# Varying a minibinder against an Arabidopsis AIG1-type G domain

The binder covers a largely hydrophobic surface on the AIG1-type G domain of Arabidopsis thaliana immune-associated nucleotide-binding protein 8. Several helices and a loop line this patch with leucine, isoleucine, valine and methionine side chains, and glutamates lie nearby.

Target sequence: HPVENIVLVGRTGNGKSATGNSIVRSKVFKSKTKSSGVTMECHAVKAVTPEGPILNVIDTPGLFDLSVSAEFIGKEIVKCLTLADGGLHAVLLVLSVRTRISQEEEMVLSTLQVLFGSKIVDYLIVVFTGGDVLEDDGMTLEDYLGDNMPDFLKRVLILCGQRMILFDNKTKDDEKKTKQVHELLKLIDLVRKQNNNIPYTDEMYHMIK

Starting binder: MSEKLKKLLAAENPLDVLKEKTIEEAKEFLEEIADLIKNEGDKMTEDEFNNMGAVRAAVAFELYLKENQ

Co-folded model of the target and the binder:
Amino acid sequence: HPVENIVLVGRTGNGKSATGNSIVRSKVFKSKTKSSGVTMECHAVKAVTPEGPILNVIDTPGLFDLSVSAEFIGKEIVKCLTLADGGLHAVLLVLSVRTRISQEEEMVLSTLQVLFGSKIVDYLIVVFTGGDVLEDDGMTLEDYLGDNMPDFLKRVLILCGQRMILFDNKTKDDEKKTKQVHELLKLIDLVRKQNNNIPYTDEMYHMIK
Amino acid sequence: MSEKLKKLLAAENPLDVLKEKTIEEAKEFLEEIADLIKNEGDKMTEDEFNNMGAVRAAVAFELYLKENQ
Repeated sequence: HPVENIVLVGRTGNGKSATGNSIVRSKVFKSKTKSSGVTMECHAVKAVTPEGPILNVIDTPGLFDLSVSAEFIGKEIVKCLTLADGGLHAVLLVLSVRTRISQEEEMVLSTLQVLFGSKIVDYLIVVFTGGDVLEDDGMTLEDYLGDNMPDFLKRVLILCGQRMILFDNKTKDDEKKTKQVHELLKLIDLVRKQNNNIPYTDEMYHMIK
Repeated sequence: MSEKLKKLLAAENPLDVLKEKTIEEAKEFLEEIADLIKNEGDKMTEDEFNNMGAVRAAVAFELYLKENQ
């Protein structure tokens, strides 16, 4: 089965590493909520899917984190591209329903577009974490979005063709764990088909090869 | 803000501009960006601040490549 490179991006605290763990069905990505000063490096783990592609899931540091040195950020960008050999098959922008969409999320998208070019949104899937919170409140993702759609999110969802999904990273229900990954695979397949089976490459890939 | 940085921030493809810069010029961009964020970040619009951060990442990427090729 082909290997598909899936890059996770998002602000610290949005559940990016937990989403990676839910996708690979193992606790392999660090989700540090209480340690200070820990700098997370790009880390890739392969997940074998039933009858689907092998997913190369790449968790990234905060590429927009102004408190981290530019030297570290530059190194980690190159590491991410090296881990994503052959191009990006999808980019997962991880957002949390626990927090409001803020300028920090806009900086993540701006950084993606500057680094990878404006067409990166054709490979973008928006992942909302906190499915457990919405379930406890009796809300669907659609209920949440109805009144919580800032202009930034409207723009992103239009550009990415409404490719979005809700994840519950705290569920212990094996059927729910399997179902949410299966739905993600459908979105990744949609990205692949919409892009004529061509993974995203850009000038950055040419610069490191 | 220097004219070189203004051009970089306005570029449609900052990485194309950065390819033509030296290691020292890239370091100067990083120093100037850091100073602007520290001293004038509260005076920037949201779009300007977001672009400044994004361009910082592009400069950092290019500098790392130049130093490690």

The 69-residue minibinder meets this surface mainly through its fourth helix, with help from its second and third. All structures and outcomes here are computed rather than measured, so real binding may differ. Each mutant is built on and compared with the working design, the best so far, which begins as the starting binder.

## N50I+A54S

N50I+A54S scores level with the working design and is not kept. On helix 4, I50 gives up hydrogen bonds to target Q103 and E106, while S54 forms new ones to target S110 and T111. The swaps may offset each other, or both may matter little.

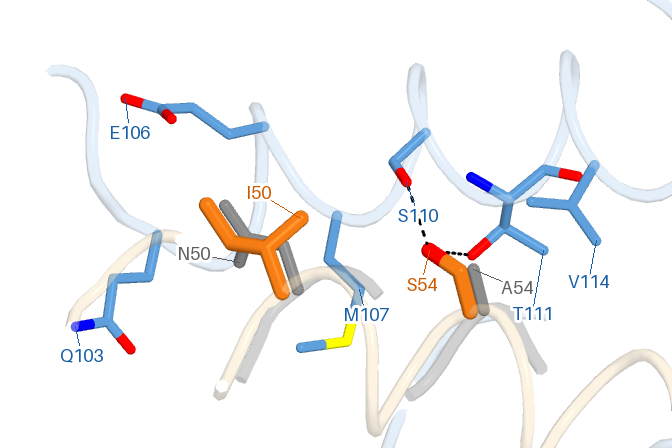
A54S and N50I near target Q103, E106, S110 and T111, with old side chains gray, new ones orange and target residues blue. In every panel, a dashed line is a polar contact in that particular model; the description keeps to bonds found in a majority of the models.

## I37W+E46L+A57I+F61V

I37W+E46L+A57I+F61V is a predicted loss. W37 on helix 3 reaches target M107, L46 removes a negative charge beside target E106, and I57 fits against target L63, T111 and L115. However, V61 keeps only target I77 and M204 from the phenylalanine's broad footprint. No single swap can be blamed.

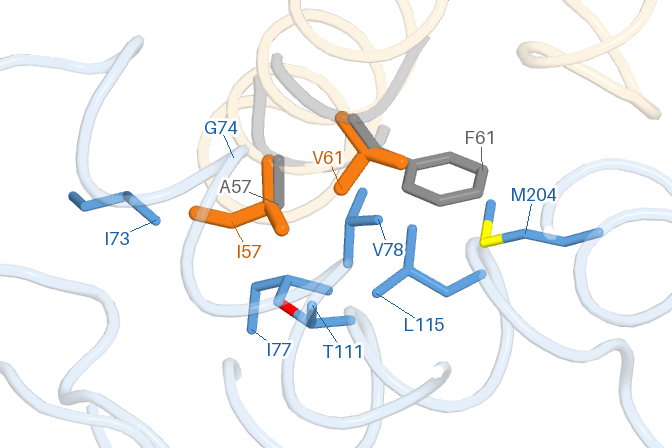
F61V and A57I beside target I77, V78, T111, L115 and M204.

## N50L+A57M+F61V

N50L+A57M+F61V scores far below the working design. Leucine cannot make the asparagine's hydrogen bonds to target Q103 and E106, and V61 again covers less surface. M57 reaches target L63, I73 and T111, but binder P14, K19 and I37 lose contacts, suggesting that the binder sits differently.

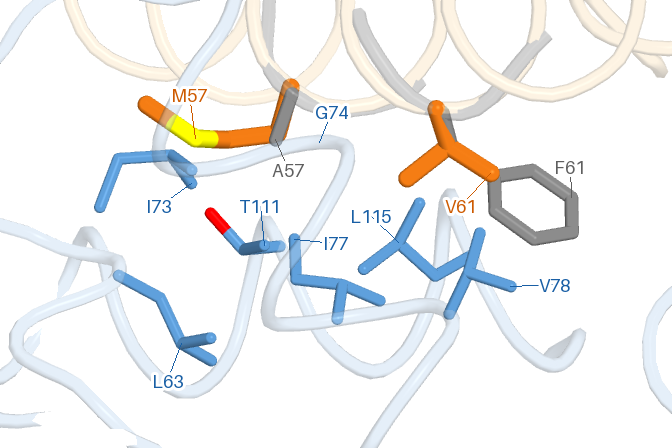
F61V and A57M with target L63, I73, I77 and T111.

## D42H+A54G+R56F+F61V

A large predicted loss follows from D42H+A54G+R56F+F61V. Binder position 42 makes no lasting contact either way. G54 loses the methyl group that rests on target S110, T111 and V114, and may loosen the helix. F56 trades a hydrogen bond to the backbone of target V68 for contact with target I73, while V61 shrinks the hydrophobic footprint.

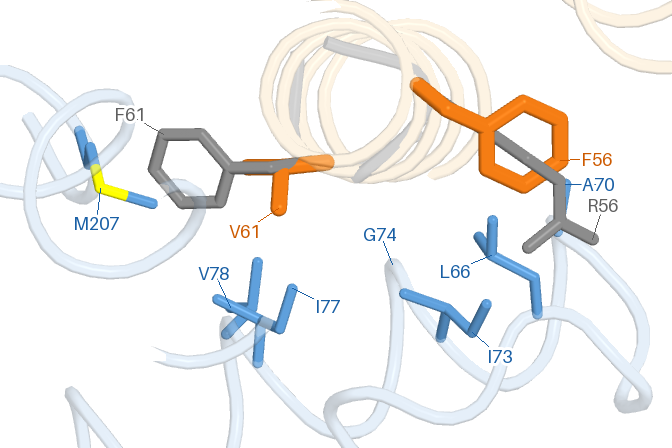
F61V and R56F near target L66, A70, I73, I77 and M207.

## F49T+A58I+E62I+Y64D

F49T+A58I+E62I+Y64D also scores far below the working design. T49 loses the ring's contact with target Q103 and M107 and only grazes target L66. D64 puts a charge against target G74, K75 and V78, probably a poor substitute for an aromatic face. I58 leans on target V114 and L115, while I62 remains marginal.

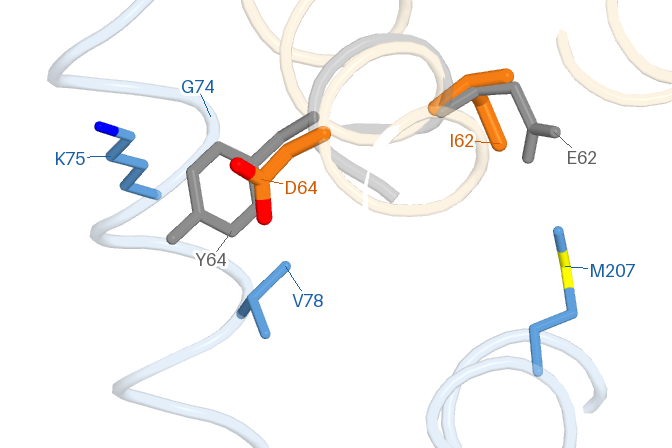
Y64D and E62I with target G74, K75, V78 and M207.

## K7E+E46K+G53A+F61V

K7E+E46K+G53A+F61V brings a predicted gain and becomes the working design. K46 turns a like-charge pairing with target E106 into a salt bridge. A53 adds a methyl group against target L66 and M107, and alanine suits a helix better than glycine. These are plausible sources of the gain, since E7 has no steady contact and V61 covers less surface. Valine at 61 is evidently tolerated here.

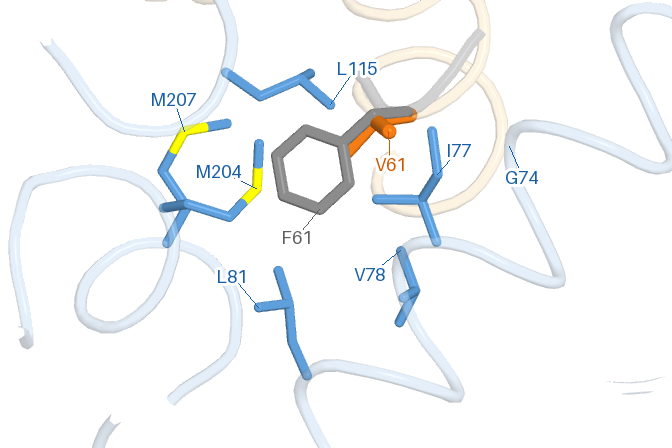
F61V among target I77, V78, L81, M204 and M207.

## N50Y+R56V+A60T

With N50Y+R56V+A60T the predicted loss is large. The binder can no longer be placed reliably, so its new contacts are unknown. In the working design, N50 lies on target E106 and M107, R56 on target L66 and A70, and A60 on target A70. The β-branched valine and threonine may weaken helix 4.

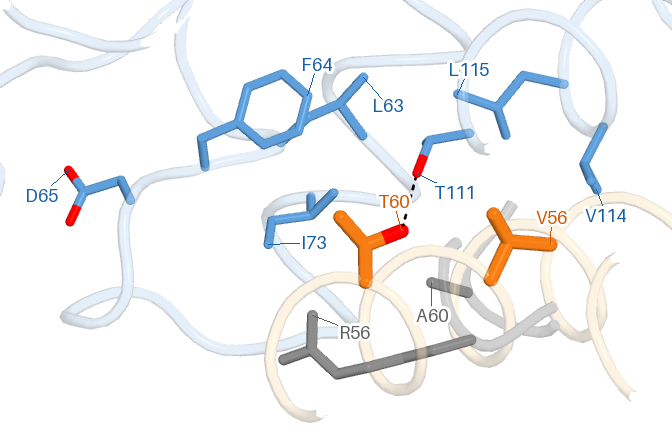
R56V and A60T shown with target L63, F64, I73 and T111.

## L15F+R56Y+A57V

L15F+R56Y+A57V scores slightly above the working design and replaces it. F15 on helix 2 extends to target M207, and V57 adds target I73 and T111. Y56 stays on target L66 and A70 without the arginine's hydrogen bond. Fuller hydrophobic coverage may outweigh that missing bond.

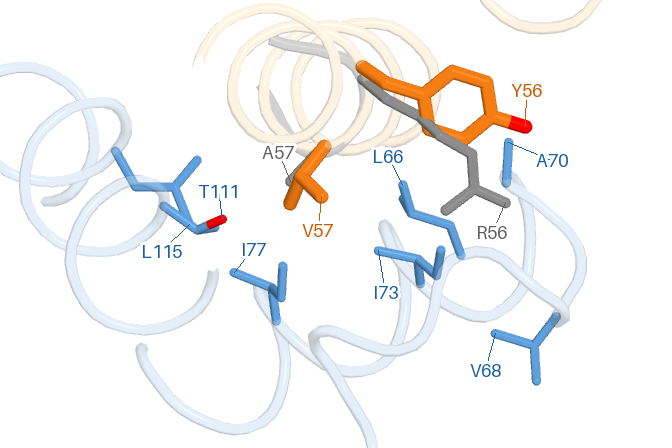
R56Y and A57V beside target L66, A70, I73, T111 and L115.

## P14V+E20K+F49Y

P14V+E20K+F49Y leaves the prediction essentially unchanged and is set aside. V14 touches target V114 as the proline does, and binder position 20 stays out of steady contact. Y49 adds target Q103, while binder F15 and L65 slip off target M207.

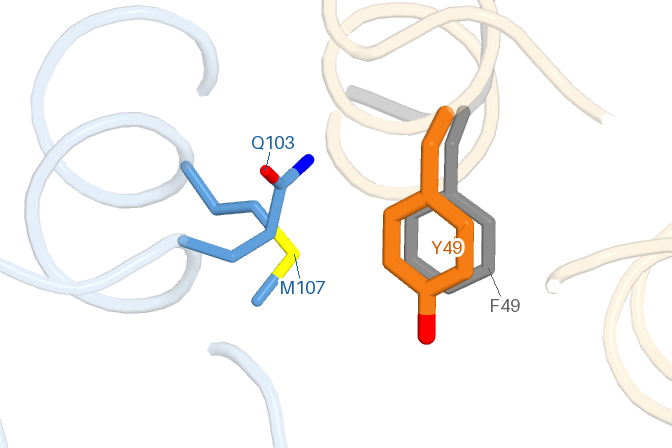
F49Y next to target Q103 and M107.

## F15K+A54G+V57K

F15K+A54G+V57K scores far below the working design, with no dependable placement. Lysines replace side chains that cover hydrophobic target residues, including I73, L115 and M204. Burying charge there is probably costly, and G54 also removes the methyl group facing target T111 and V114.

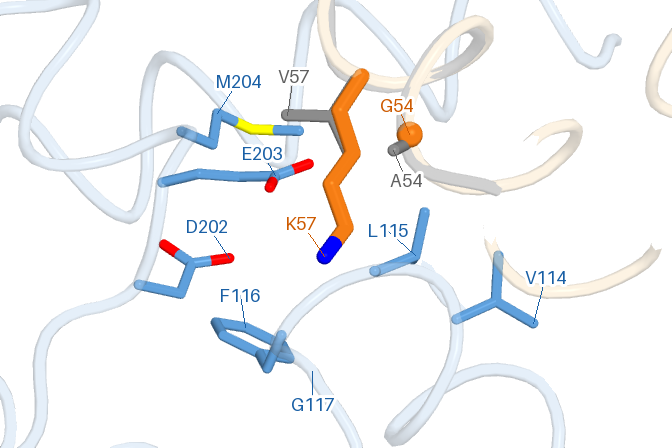
V57K and A54G near target V114, L115, E203 and M204, with the old binder overlaid on the new pose.

## N50I+V57P

N50I+V57P gives a slight predicted gain and is carried forward. I50 exchanges a hydrogen bond to target Q103 for broader contact with target Q103, E106 and M107. P57 keeps target T111, leaves target I73 and L115, and meets target L63. Proline usually strains a helix, so its compact ring may fit well here, or I50 may cover the cost.

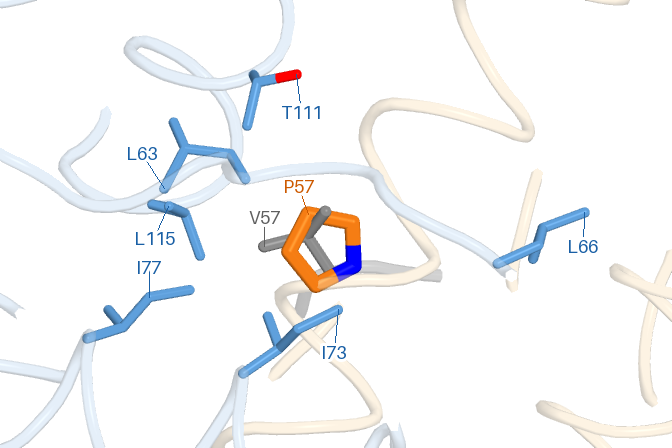
V57P among target L63, I73, T111 and L115.

## L30V+I37Y+A54L+Y56V

For L30V+I37Y+A54L+Y56V, the result is a large predicted loss and an uncertain binding position. In the working design, L30 touches target A70, while I37 and Y56 cover target loop residues F64 and L66. Valines may be too short at 30 and 56, and L54 may crowd target S110, T111 and V114.

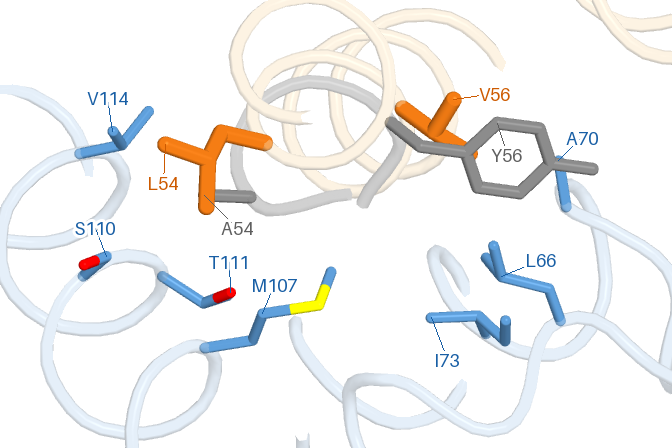
A54L and Y56V with target L66, A70, S110, T111 and V114.

## P14V+F49Y+N51H

P14V+F49Y+N51H edges above the working design and takes its place. V14 and Y49 keep their predecessors' partners, and H51 only brushes target S110 and V114. The contacts do not explain this slight gain. P14V+F49Y appeared earlier in a neutral mutant, but with E20K and on another background, so H51 cannot take the credit.

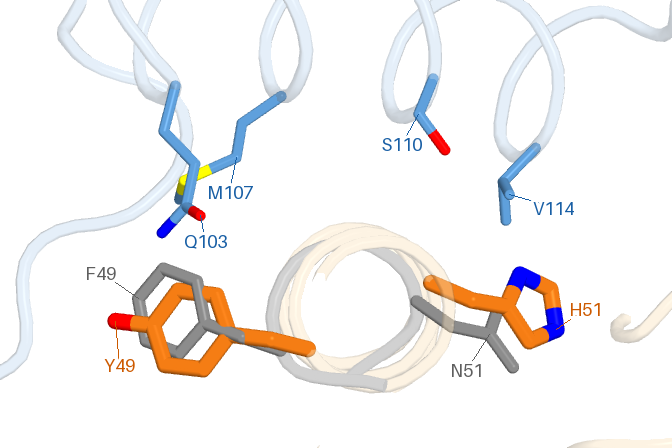
F49Y and N51H near target Q103, M107, S110 and V114.

## I37L+I50N

I37L+I50N scores below the working design. N50 regains its hydrogen bond to target Q103 but covers less surface. L37 moves from target F64 to target L66, and binder A53 and Y56 also leave that ring. Reduced nonpolar contact at either site could account for the drop.

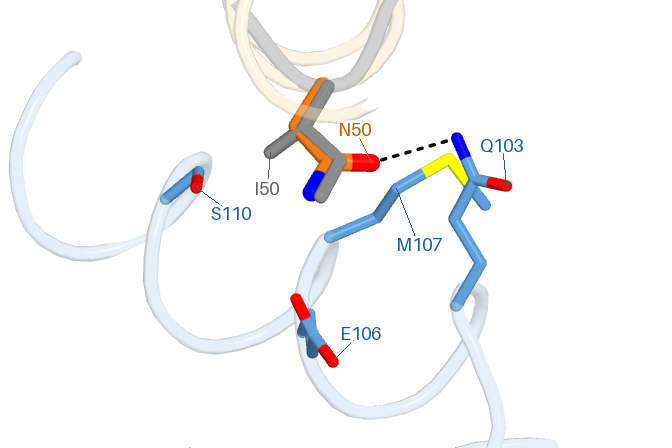
I50N beside target Q103, E106, M107 and S110.

## F15L+A54W+Y56W

F15L+A54W+Y56W produces a large predicted loss, and the modelled complex is unreliable. Since alanine at 54 already sits against target S110, T111 and V114, tryptophan probably lacks room. The smaller L15 and bulkier W56 may also contribute.

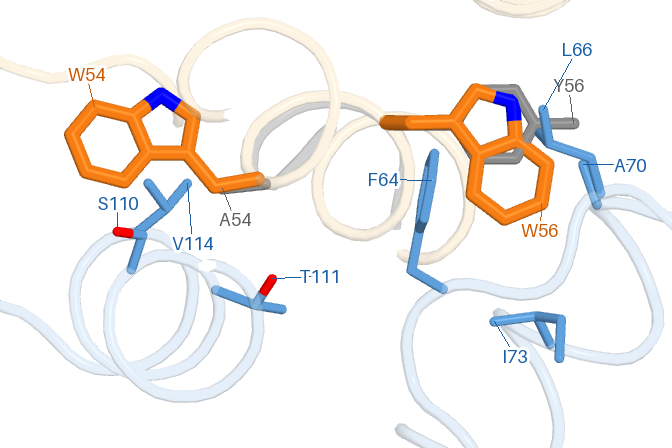
Y56W and A54W with target F64, L66, S110, T111 and V114.

## Y49F+Y56L+V61Y

Y49F+Y56L+V61Y falls far below the working design. Y61 spreads over target I77, V78, L81, M204 and I208 and hydrogen-bonds to the backbone of target M204. Yet L56 loses target F64 and L66, and F49 and I50 pull away from target Q103 and M107. Extra contact at one end of helix 4 apparently fails to repay losses along the rest.

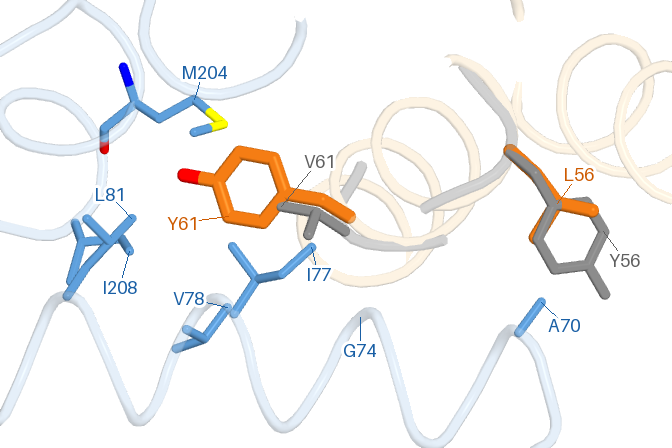
V61Y and Y56L near target A70, I77, V78, L81 and M204.

## I37L+D47E+A54G+Y56F

I37L+D47E+A54G+Y56F comes out as a predicted loss. G54 only skims target S110, T111 and V114, and E47 has no steady partner. L37 and F56 both leave target F64, though they pick up target L66 and I73 respectively. The exposed ring and missing methyl group are plausible causes.

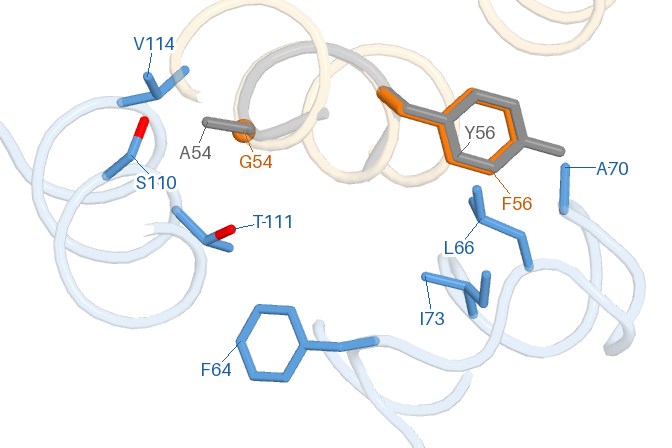
Y56F and A54G beside target F64, L66, I73, T111 and V114.

## V14P+I50N+P57V

V14P+I50N+P57V, a return to earlier residues, scores below the working design. P14 keeps target V114, N50 hydrogen-bonds to target Q103, and V57 exchanges target L63 for target I73 and L115. Binder I37, A53 and Y56 all lose target F64, again suggesting that this loop matters.

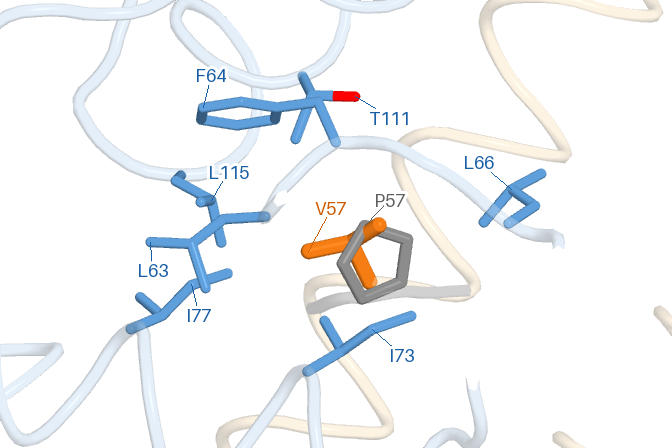
P57V among target L63, F64, I73, T111 and L115.

## K46Y+Y49M+A60Y

K46Y+Y49M+A60Y yields a large predicted loss with no trustworthy placement. Y46 cannot form the salt bridge to target E106, and M49 removes the ring facing target Q103 and M107. Y60 may be too large for the space against target A70.

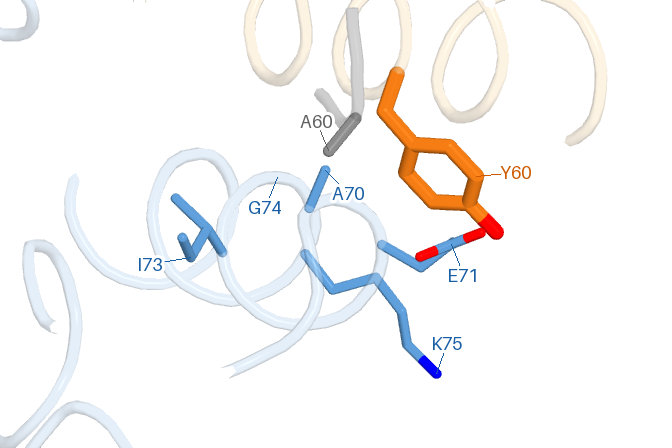
A60Y with target A70, E71, I73 and G74.

## The resulting design

The best design is the P14V+F49Y+N51H mutant, which scores far above the start. In total it carries K7E+P14V+L15F+E46K+F49Y+N50I+N51H+G53A+R56Y+A57P+F61V.

Final sequence: MSEKLKELLAAENVFDVLKEKTIEEAKEFLEEIADLIKNEGDKMTKDEYIHMAAVYPAVAVELYLKENQ

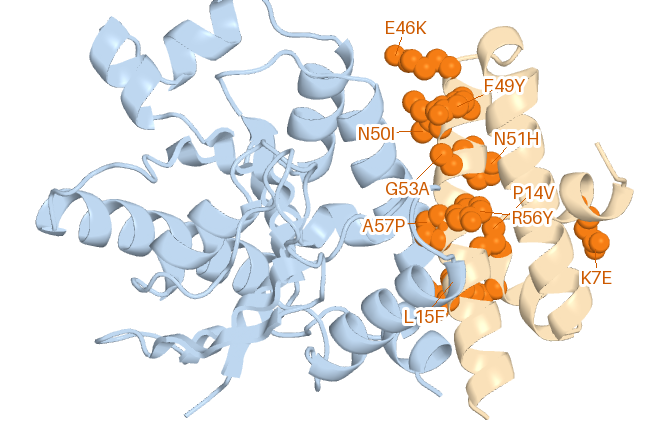
The whole final complex, with the target pale blue, the binder pale orange and side chains that differ from the start as orange spheres.

## What this target wants from a binder

The predictions favor a helix with small residues at the center of its binding face and larger hydrophobic ones around them. Because the swaps come in groups, each positional preference is an inference.

At the center, binder A53, A54, P57 and A60 let helix 4 lie close to the target. Around them, binder I37 and Y56 cover target F64, while an aromatic ring at 49 and isoleucine at 50 cover target Q103 and M107. Binder V14, F15, Y64 and L65 extend the nonpolar contact to target V78, V114, L115 and M207. Valine suffices at binder position 61, and lysine at 46 complements target E106.

The predictions disfavor bulk at binder positions 54 and 60, glycine at 54, valine or leucine at 56, and charge at 15, 57 or 64. They also warn against adding contact in one spot at the expense of the target's F64 and L66 loop.